The surface this nanobody covers is mostly helical, with exposed hydrophobic side chains set among serines and acidic residues. It belongs to subunit IIA of a PTS sugar transporter from Oscillospiraceae.

Target sequence: MNEKVNELPGILILSHGPLCTAMIESAKMIVGETPNVTALPFRAEDDLEQYGLRANAIYSAMPEGSIVLYDLFSGTPFNQMMARCGGRPIDGLCGASLPVLLDALSMRECMSGDALVRALEESAHAGIVNVRTFMQDTLQV

Starting nanobody: EVQLVESGGGLVQAGESLRLSCAASGSIDNIYVRGWYRQPPGKQREGVAAINIYGVAYYAESVKGRFAISKANAKNTVYLQMNSLRPEDTAVYYCKVTLFDGTYWGQGTQVTVSS

Here is the predicted structure of the unmutated complex.
Amino acid sequence: MNEKVNELPGILILSHGPLCTAMIESAKMIVGETPNVTALPFRAEDDLEQYGLRANAIYSAMPEGSIVLYDLFSGTPFNQMMARCGGRPIDGLCGASLPVLLDALSMRECMSGDALVRALEESAHAGIVNVRTFMQDTLQV
Amino acid sequence: EVQLVESGGGLVQAGESLRLSCAASGSIDNIYVRGWYRQPPGKQREGVAAINIYGVAYYAESVKGRFAISKANAKNTVYLQMNSLRPEDTAVYYCKVTLFDGTYWGQGTQVTVSS
């Protein structure tokens, strides 16, 4: 048995196509290294059941308190992850974006699991900004 | 280049309060997150509290409800208000700032809580 590396919660990112991979690349430009972060894109040619089984296998191998980020609520990656989880609780958040990933990378250093997802949910809402309203409030003319 | 200077540590009795300060110098326009970490004696460094660019604060479960992180509206200082201190809060406390070009750490300030 190998100890999990310093209890850093893992982040699994599931998406239609390469969105998850691209988000990791973009996050690295800002924060550098992204240890314990795994992308599993769903491709048009993928078998649905095998995708769900693989996603669950990856998540199960991650440290306790790891989370899953999904691109789209009720989309194929989400549905297949949930279909193959065997009733196990999964901590995760739908509507993943670069800001959500950046916050997850930071927040996982002090929290994990459900607490991490709850904090991410709040931060995701705060990070959605209407640019016109922001300009009006900041510039006032 | 960013420099971080912590202050406010010390020796206190259980149940008392301390307020830590971390002042940042240099260009800080692109601070993504700033936070507090601690290293208890003989243990690994752990996250305590942080606040992101949106003003959303988050806390380790062990300090939630007792500690409060805040930042000055003037931009260069982050605080950690530590209430109801316990002996297990004894640690060196570090300030951390994450920017586009990496992570910056303070040198740490000792907090000792005696029973």
């Amino acid at each position: 048995m190998n100890e999990k590396v310093n209890e850093l919660p893992g982040i699994l990112i599931l998406s239609h196509g390469p969105l998850c991979t691209a988000m990791i690349e973009s996050a690295k430009m800002i924060v550098g290294e992204t240890p314990n972060v795994t992308a599993l894109p769903f491709r048009a040619e993928d078998d649905l059941e095998q995708y769900g089984l693989r996603a669950n296998a990856i998540y199960s191998a991650m440290p306790e308190g790891s989370i899953v980020l999904y691109d789209l609520f009720s989309g194929t990656p989400f549905n297949q992850m949930m279909a193959r989880c065997g009733g196990r609780p999964i901590d995760g958040l739908c509507g993943a974006s670069l800001p959500v990933l950046l916050d997850a990378l930071s927040m996982r250093e002090c929290m994990s699991g459900d607490a991490l997802v709850r904090a991410l949910e709040e931060s995701a809402h705060a990070g959605i900004v209407n640019v016109r309203t922001f300009m009006q409030d900041t510039l006032q003319v | 280049e960013v420099q971080l200077v912590e202050s406010g540590g010390g020796l206190v009795q259980a149940g008392e309060s301390l307020r830590l300060s971390c002042a940042a110098s240099g260009s800080i326009d692109n601070i993504y997150v700033r936070g507090w970490y601690r290293q208890p004696p003989g243990k690994q460094r752990e996250g305590v509290a942080a606040i992101n660019i949106y003003g959303v604060a988050y806390y380790a479960e062990s300090v939630k409800g007792r500690f409060a992180i805040s930042k000055a509206n003037a931009k260069n200082t982050v605080y950690l208000q530590m209430n109801s201190l316990r002996p297990e809060d004894t640690a060196v406390y570090y300030c951390k700032v994450t920017l586009f070009d990496g992570t910056y750490w303070g040198q740490g300030t000792q907090v000792t809580v005696s029973s």

Residues are numbered sequentially along each chain, without an antibody numbering scheme. Each step adds mutations to the template, the best design so far. All structures and outcomes here are computed, not measured.

## Step 1: Positions 52 and 56

How does N52→G + V56→M change binding?

Prediction: It erodes binding. In the template's CDR2, N52 hydrogen-bonds to target D103 and S123, while V56 rests against that same serine. Glycine cannot make those side-chain bonds, which may explain the loss, but the variant has no reliable pose and methionine could also contribute.

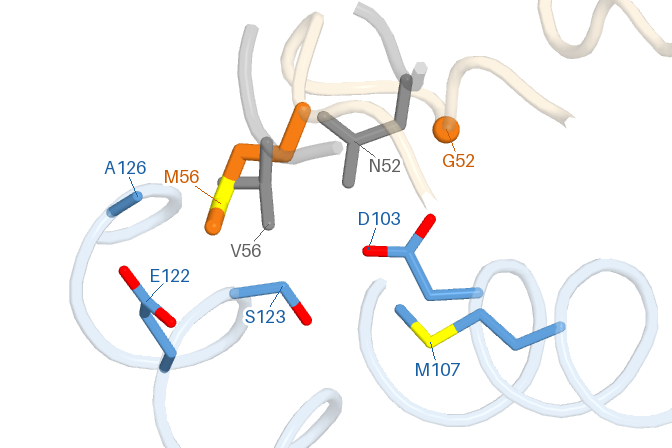
N52→G + V56→M near target D103 and S123, with old side chains gray, new ones orange and target residues blue. Here and below, any dashes link polar atoms that lie close in one sampled model; some don't hold up in repeat predictions, and the text doesn't count them.

## Step 2: Positions 58 and 99

Any binding penalty from Y58→Q + L99→S?

Prediction: Yes, a large one. Y58 in CDR2 hydrogen-bonds to target S106 and lies against M107, C110 and M111; L99 in CDR3 only grazes target I30. The variant's placement is uncertain, but glutamine is plausibly a poor cover for that sulfur-rich, hydrophobic patch.

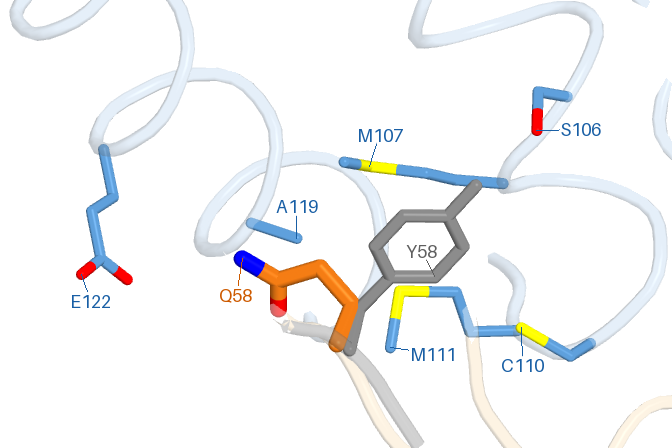
Y58→Q beside target S106, M107, C110 and M111.

## Step 3: Positions 33 and 58

What does V33→A + Y58→L do to recognition of the target?

Prediction: Recognition suffers badly, and no dependable pose emerges. V33 in CDR1 only brushes target S106, so suspicion falls on position 58. Leucine is hydrophobic but lacks a broad ring, suggesting that greasiness alone may not suffice.

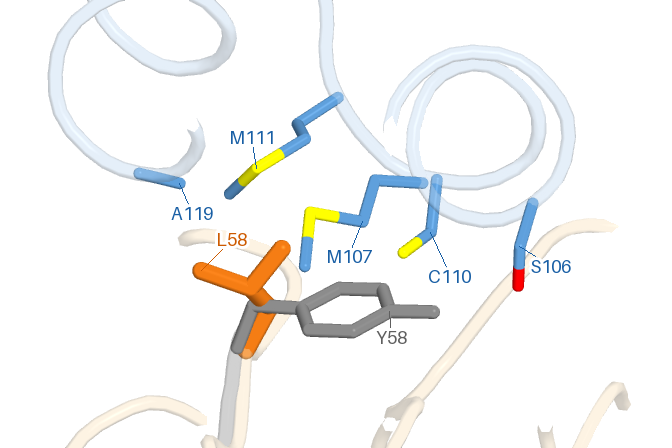
Y58→L near target M107, C110 and M111.

## Step 4: Positions 98 and 103

Is T98→I + T103→L worth synthesizing for tighter binding?

Prediction: Yes, likely worth it. Neither CDR3 threonine holds a steady contact. Now L103 sits against target V31, and I98 lightly meets target I30, V31 and S106. The added hydrophobic contact seems to outweigh a lost hydrogen bond between binder N52 and target D103. Both mutations enter the template.

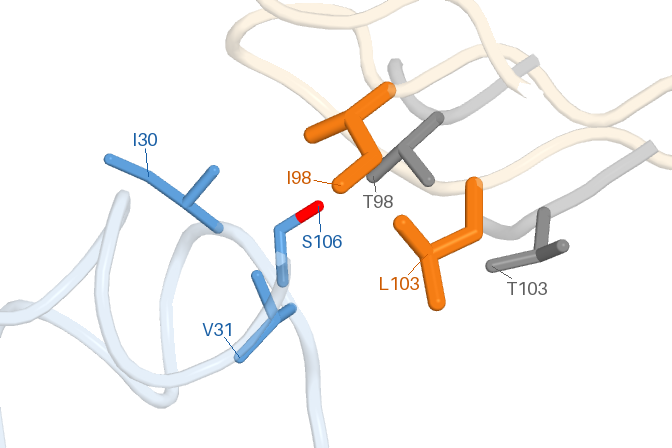
T98→I + T103→L with target I30, V31 and S106.

## Step 5: Positions 54 and 100

What happens to binding with Y54→N + F100→M?

Prediction: It drops sharply. Y54 in CDR2 lies over target A126 and G127, small residues that let a ring approach the backbone, while F100 in CDR3 skims target I30. Losing the tyrosine's cover is the likelier cause, though the variant cannot be placed with confidence.

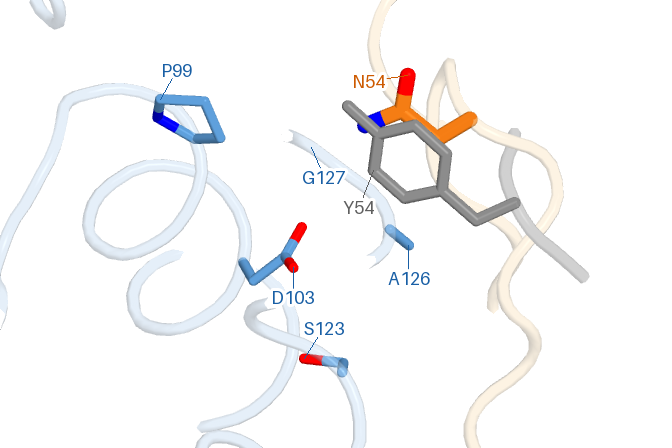
Y54→N beside target A126 and G127.

## Step 6: Positions 54 and 102

Does Y54→N + G102→R carry a binding penalty?

Prediction: Yes, a heavy one, with no trustworthy pose. The ring over target A126 and G127 is again removed, and a bulky, charged arginine replaces a glycine just touching target I30. Two losses sharing Y54→N implicate it without isolating it.

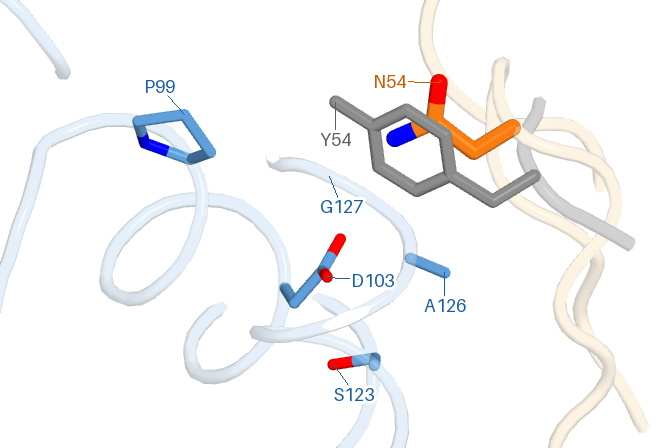
Y54→N among target P99, S123, A126 and G127.

## Step 7: Positions 58 and 98

How is recognition affected by Y58→H + I98→K?

Prediction: It suffers greatly. Histidine offers a smaller, more polar ring to the patch around target M107, and lysine brings a charge near hydrophobic target I30 and V31. Either could hurt, and the modelled complex is too uncertain to say which.

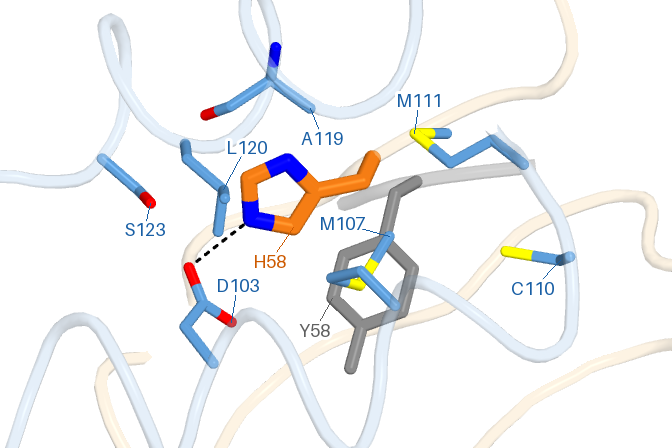
Y58→H near target M107, C110 and M111.

## Step 8: Positions 54 and 99

Would Y54→W + L99→V be worth making for a tighter grip?

Prediction: No, it probably binds far worse. L99 has only a faint contact with target I30 to lose. Tryptophan may be too bulky for tyrosine's seat on target A126 and G127, although without a reliable pose that remains a guess.

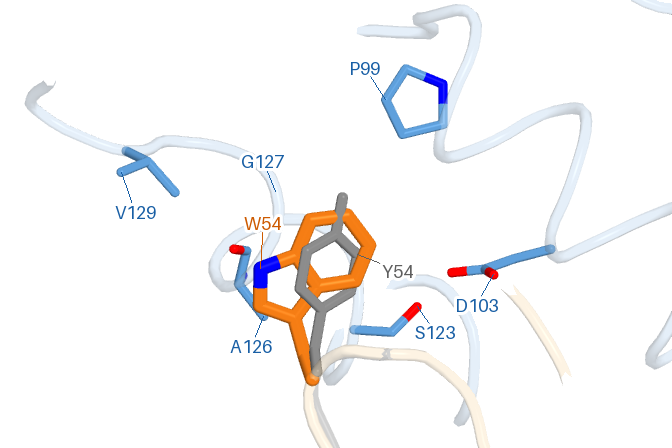
Y54→W with target A126, G127 and V129.

## Step 9: Positions 52 and 58

How does binding respond to N52→R + Y58→N?

Prediction: It erodes severely, leaving the pose unresolved. A long arginine replaces the compact hydrogen-bond partner of target S123, while a small asparagine replaces the ring covering target S106, M107, C110 and M111. Both CDR2 footholds are probably disturbed.

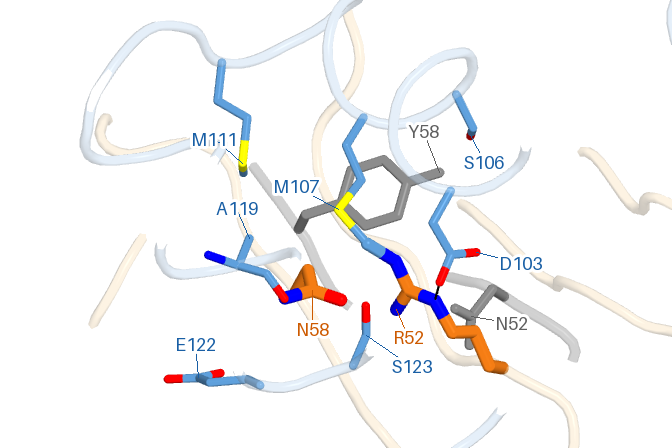
N52→R + Y58→N near target D103, S106, M107 and S123.

## Step 10: Positions 58 and 59

Is there a cost to Y58→M + Y59→M?

Prediction: Yes, a steep one. Binder Y59 only brushes target C110 and M111, at the edge of the patch under Y58. Methionine suits that chemistry in principle, but flexible chains may not substitute for rigid rings. No convincing pose is found.

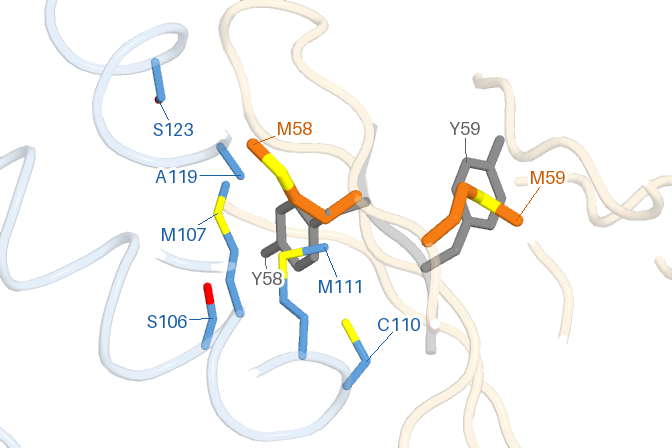
Y58→M + Y59→M beside target M107, C110 and M111.

## Step 11: Positions 58 and 103

How well is the target recognised after Y58→E + L103→N?

Prediction: Far less well, and the variant has no settled placement. Glutamate brings a charge to the target's methionine patch, and asparagine removes the leucine lying against target V31. Both plausibly fail by offering polar groups to nonpolar surfaces.

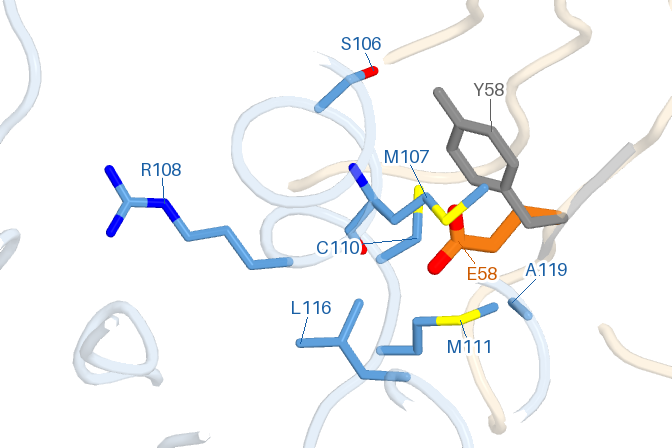
Y58→E, laid onto the earlier design's pose, near target S106, M107, C110 and M111.

## Step 12: Positions 58 and 59 again

Is Y58→H + Y59→N a candidate for tighter binding?

Prediction: No, it likely binds much worse. Both tyrosines near target C110 and M111 become smaller, polar residues. The new contacts cannot be read reliably, but the result fits a need for broad hydrophobic cover.

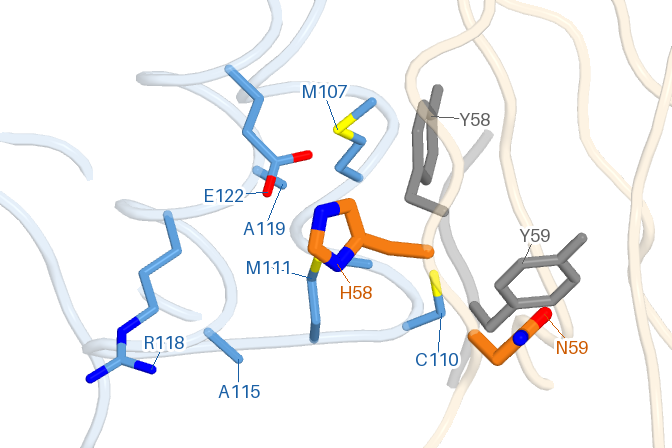
Y58→H + Y59→N with target M107, C110 and M111.

## Step 13: Positions 58 and 96

What effect does Y58→F + K96→L have on binding?

Prediction: Binding falls steeply, with no clear pose. Phenylalanine keeps the ring but lacks the hydroxyl that bonds to target S106. Leucine removes the salt bridge from K96 in CDR3 to target E109. That lost charge pair could explain much, so this does not show that the hydroxyl is essential.

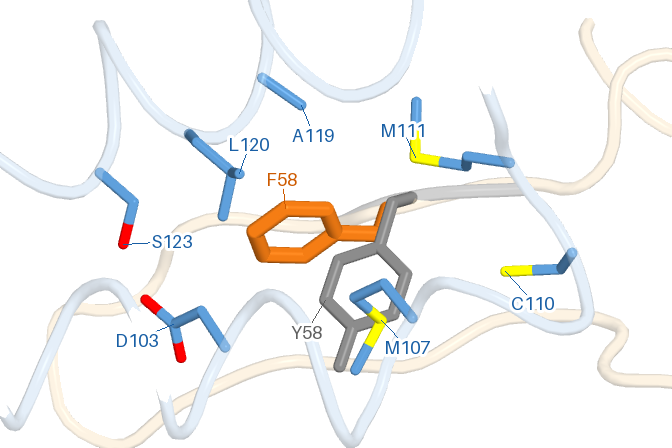
Y58→F beside target M107, C110 and M111.

## Step 14: Positions 33 and 100

Any penalty from V33→E + F100→L?

Prediction: Essentially none, and no bonus either. E33 hydrogen-bonds to target S106, where valine simply nestles, and L100 grazes target M29 as well as I30. The new bond may merely repay the cost of drawing glutamate out of water. The template stays unchanged.

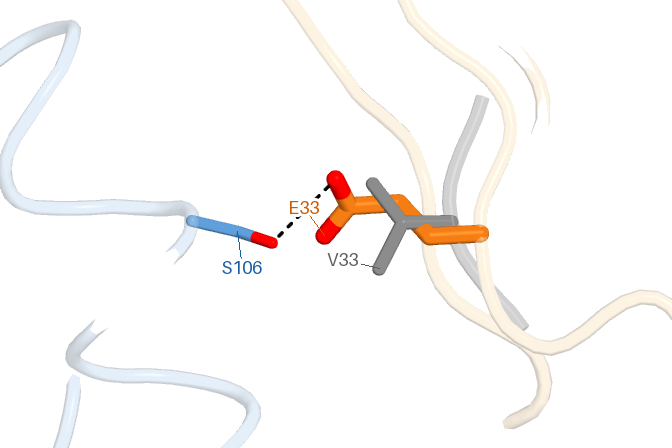
V33→E next to target S106.

## Step 15: Positions 29 and 58

What does D29→S + Y58→W mean for recognition?

Prediction: Recognition improves. W58 gives up the hydrogen bond to target S106 but still covers S106, M107, C110 and M111. Elsewhere, binder N52 regains its bond to target D103, I98 settles against target V31, and V56 loses contact with target E122.

Binder position 29 makes no steady contact before or after, so tryptophan's larger aromatic face is the likelier source of the gain, though it is not tested alone. Both mutations join the template.

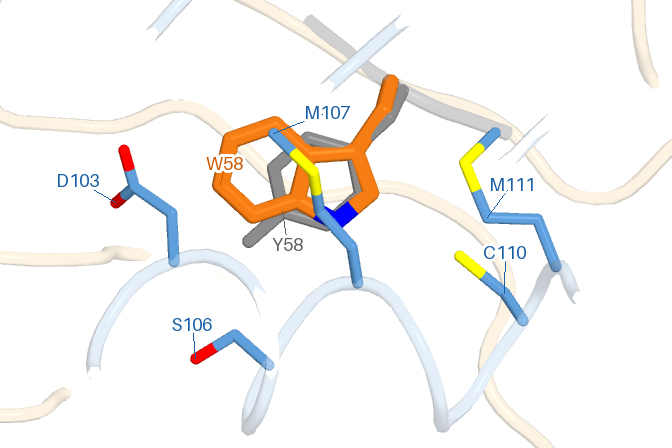
Y58→W with target S106, M107, C110 and M111.

## Step 16: Positions 33 and 100 again

Does V33→T + F100→Y merit synthesis if the goal is tighter binding?

Prediction: Yes, it probably binds better. Binder position 33 still lightly touches target D103 and S106, as position 100 does target M29 and I30, so these contacts do not explain the gain. Both mutations are kept.

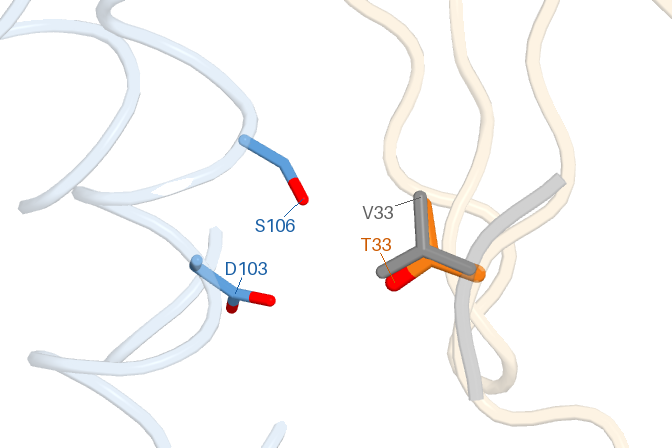
V33→T beside target D103 and S106.

## What this target wants

The best design carries D29→S + V33→T + Y58→W + T98→I + F100→Y + T103→L. It is predicted to bind far better than the starting nanobody, with a confidently modelled interface.

Final sequence: EVQLVESGGGLVQAGESLRLSCAASGSISNIYTRGWYRQPPGKQREGVAAINIYGVAWYAESVKGRFAISKANAKNTVYLQMNSLRPEDTAVYYCKVILYDGLYWGQGTQVTVSS

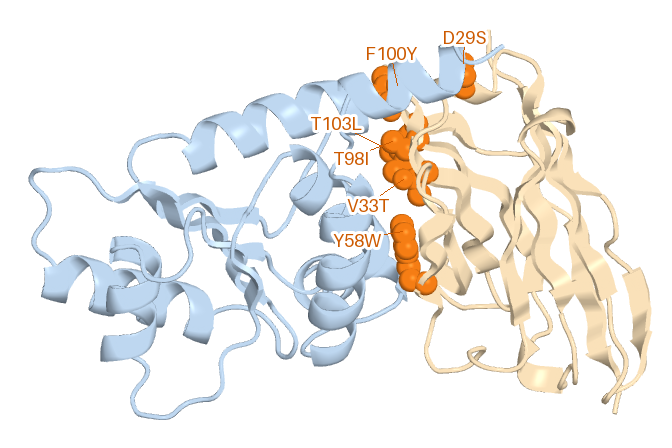
The final complex, with the target pale blue, the binder pale orange and side chains that differ from the start as orange spheres.

The predictions favor a large aromatic at binder position 58, with tryptophan in the best design, covering target S106, M107, C110 and M111. They also favor tyrosine at 54 over target A126 and G127, valine at 56 against target E122 and S123, and aliphatic residues at 98 and 103 near target V31.

Polar anchors complete the modelled interface. Binder Y32 and N52 hydrogen-bond to target D103, binder Y37 and K96 hold target E109 through a hydrogen bond and a salt bridge, and binder G102 makes a backbone hydrogen bond with target I30. Binder positions 33 and 100 appear more forgiving.

The predictions argue against smaller or charged residues at 58, asparagine or tryptophan at 54, polar side chains at 98 and 103, and giving up N52 or K96. Because every step pairs two mutations, each of these single-position preferences remains an inference.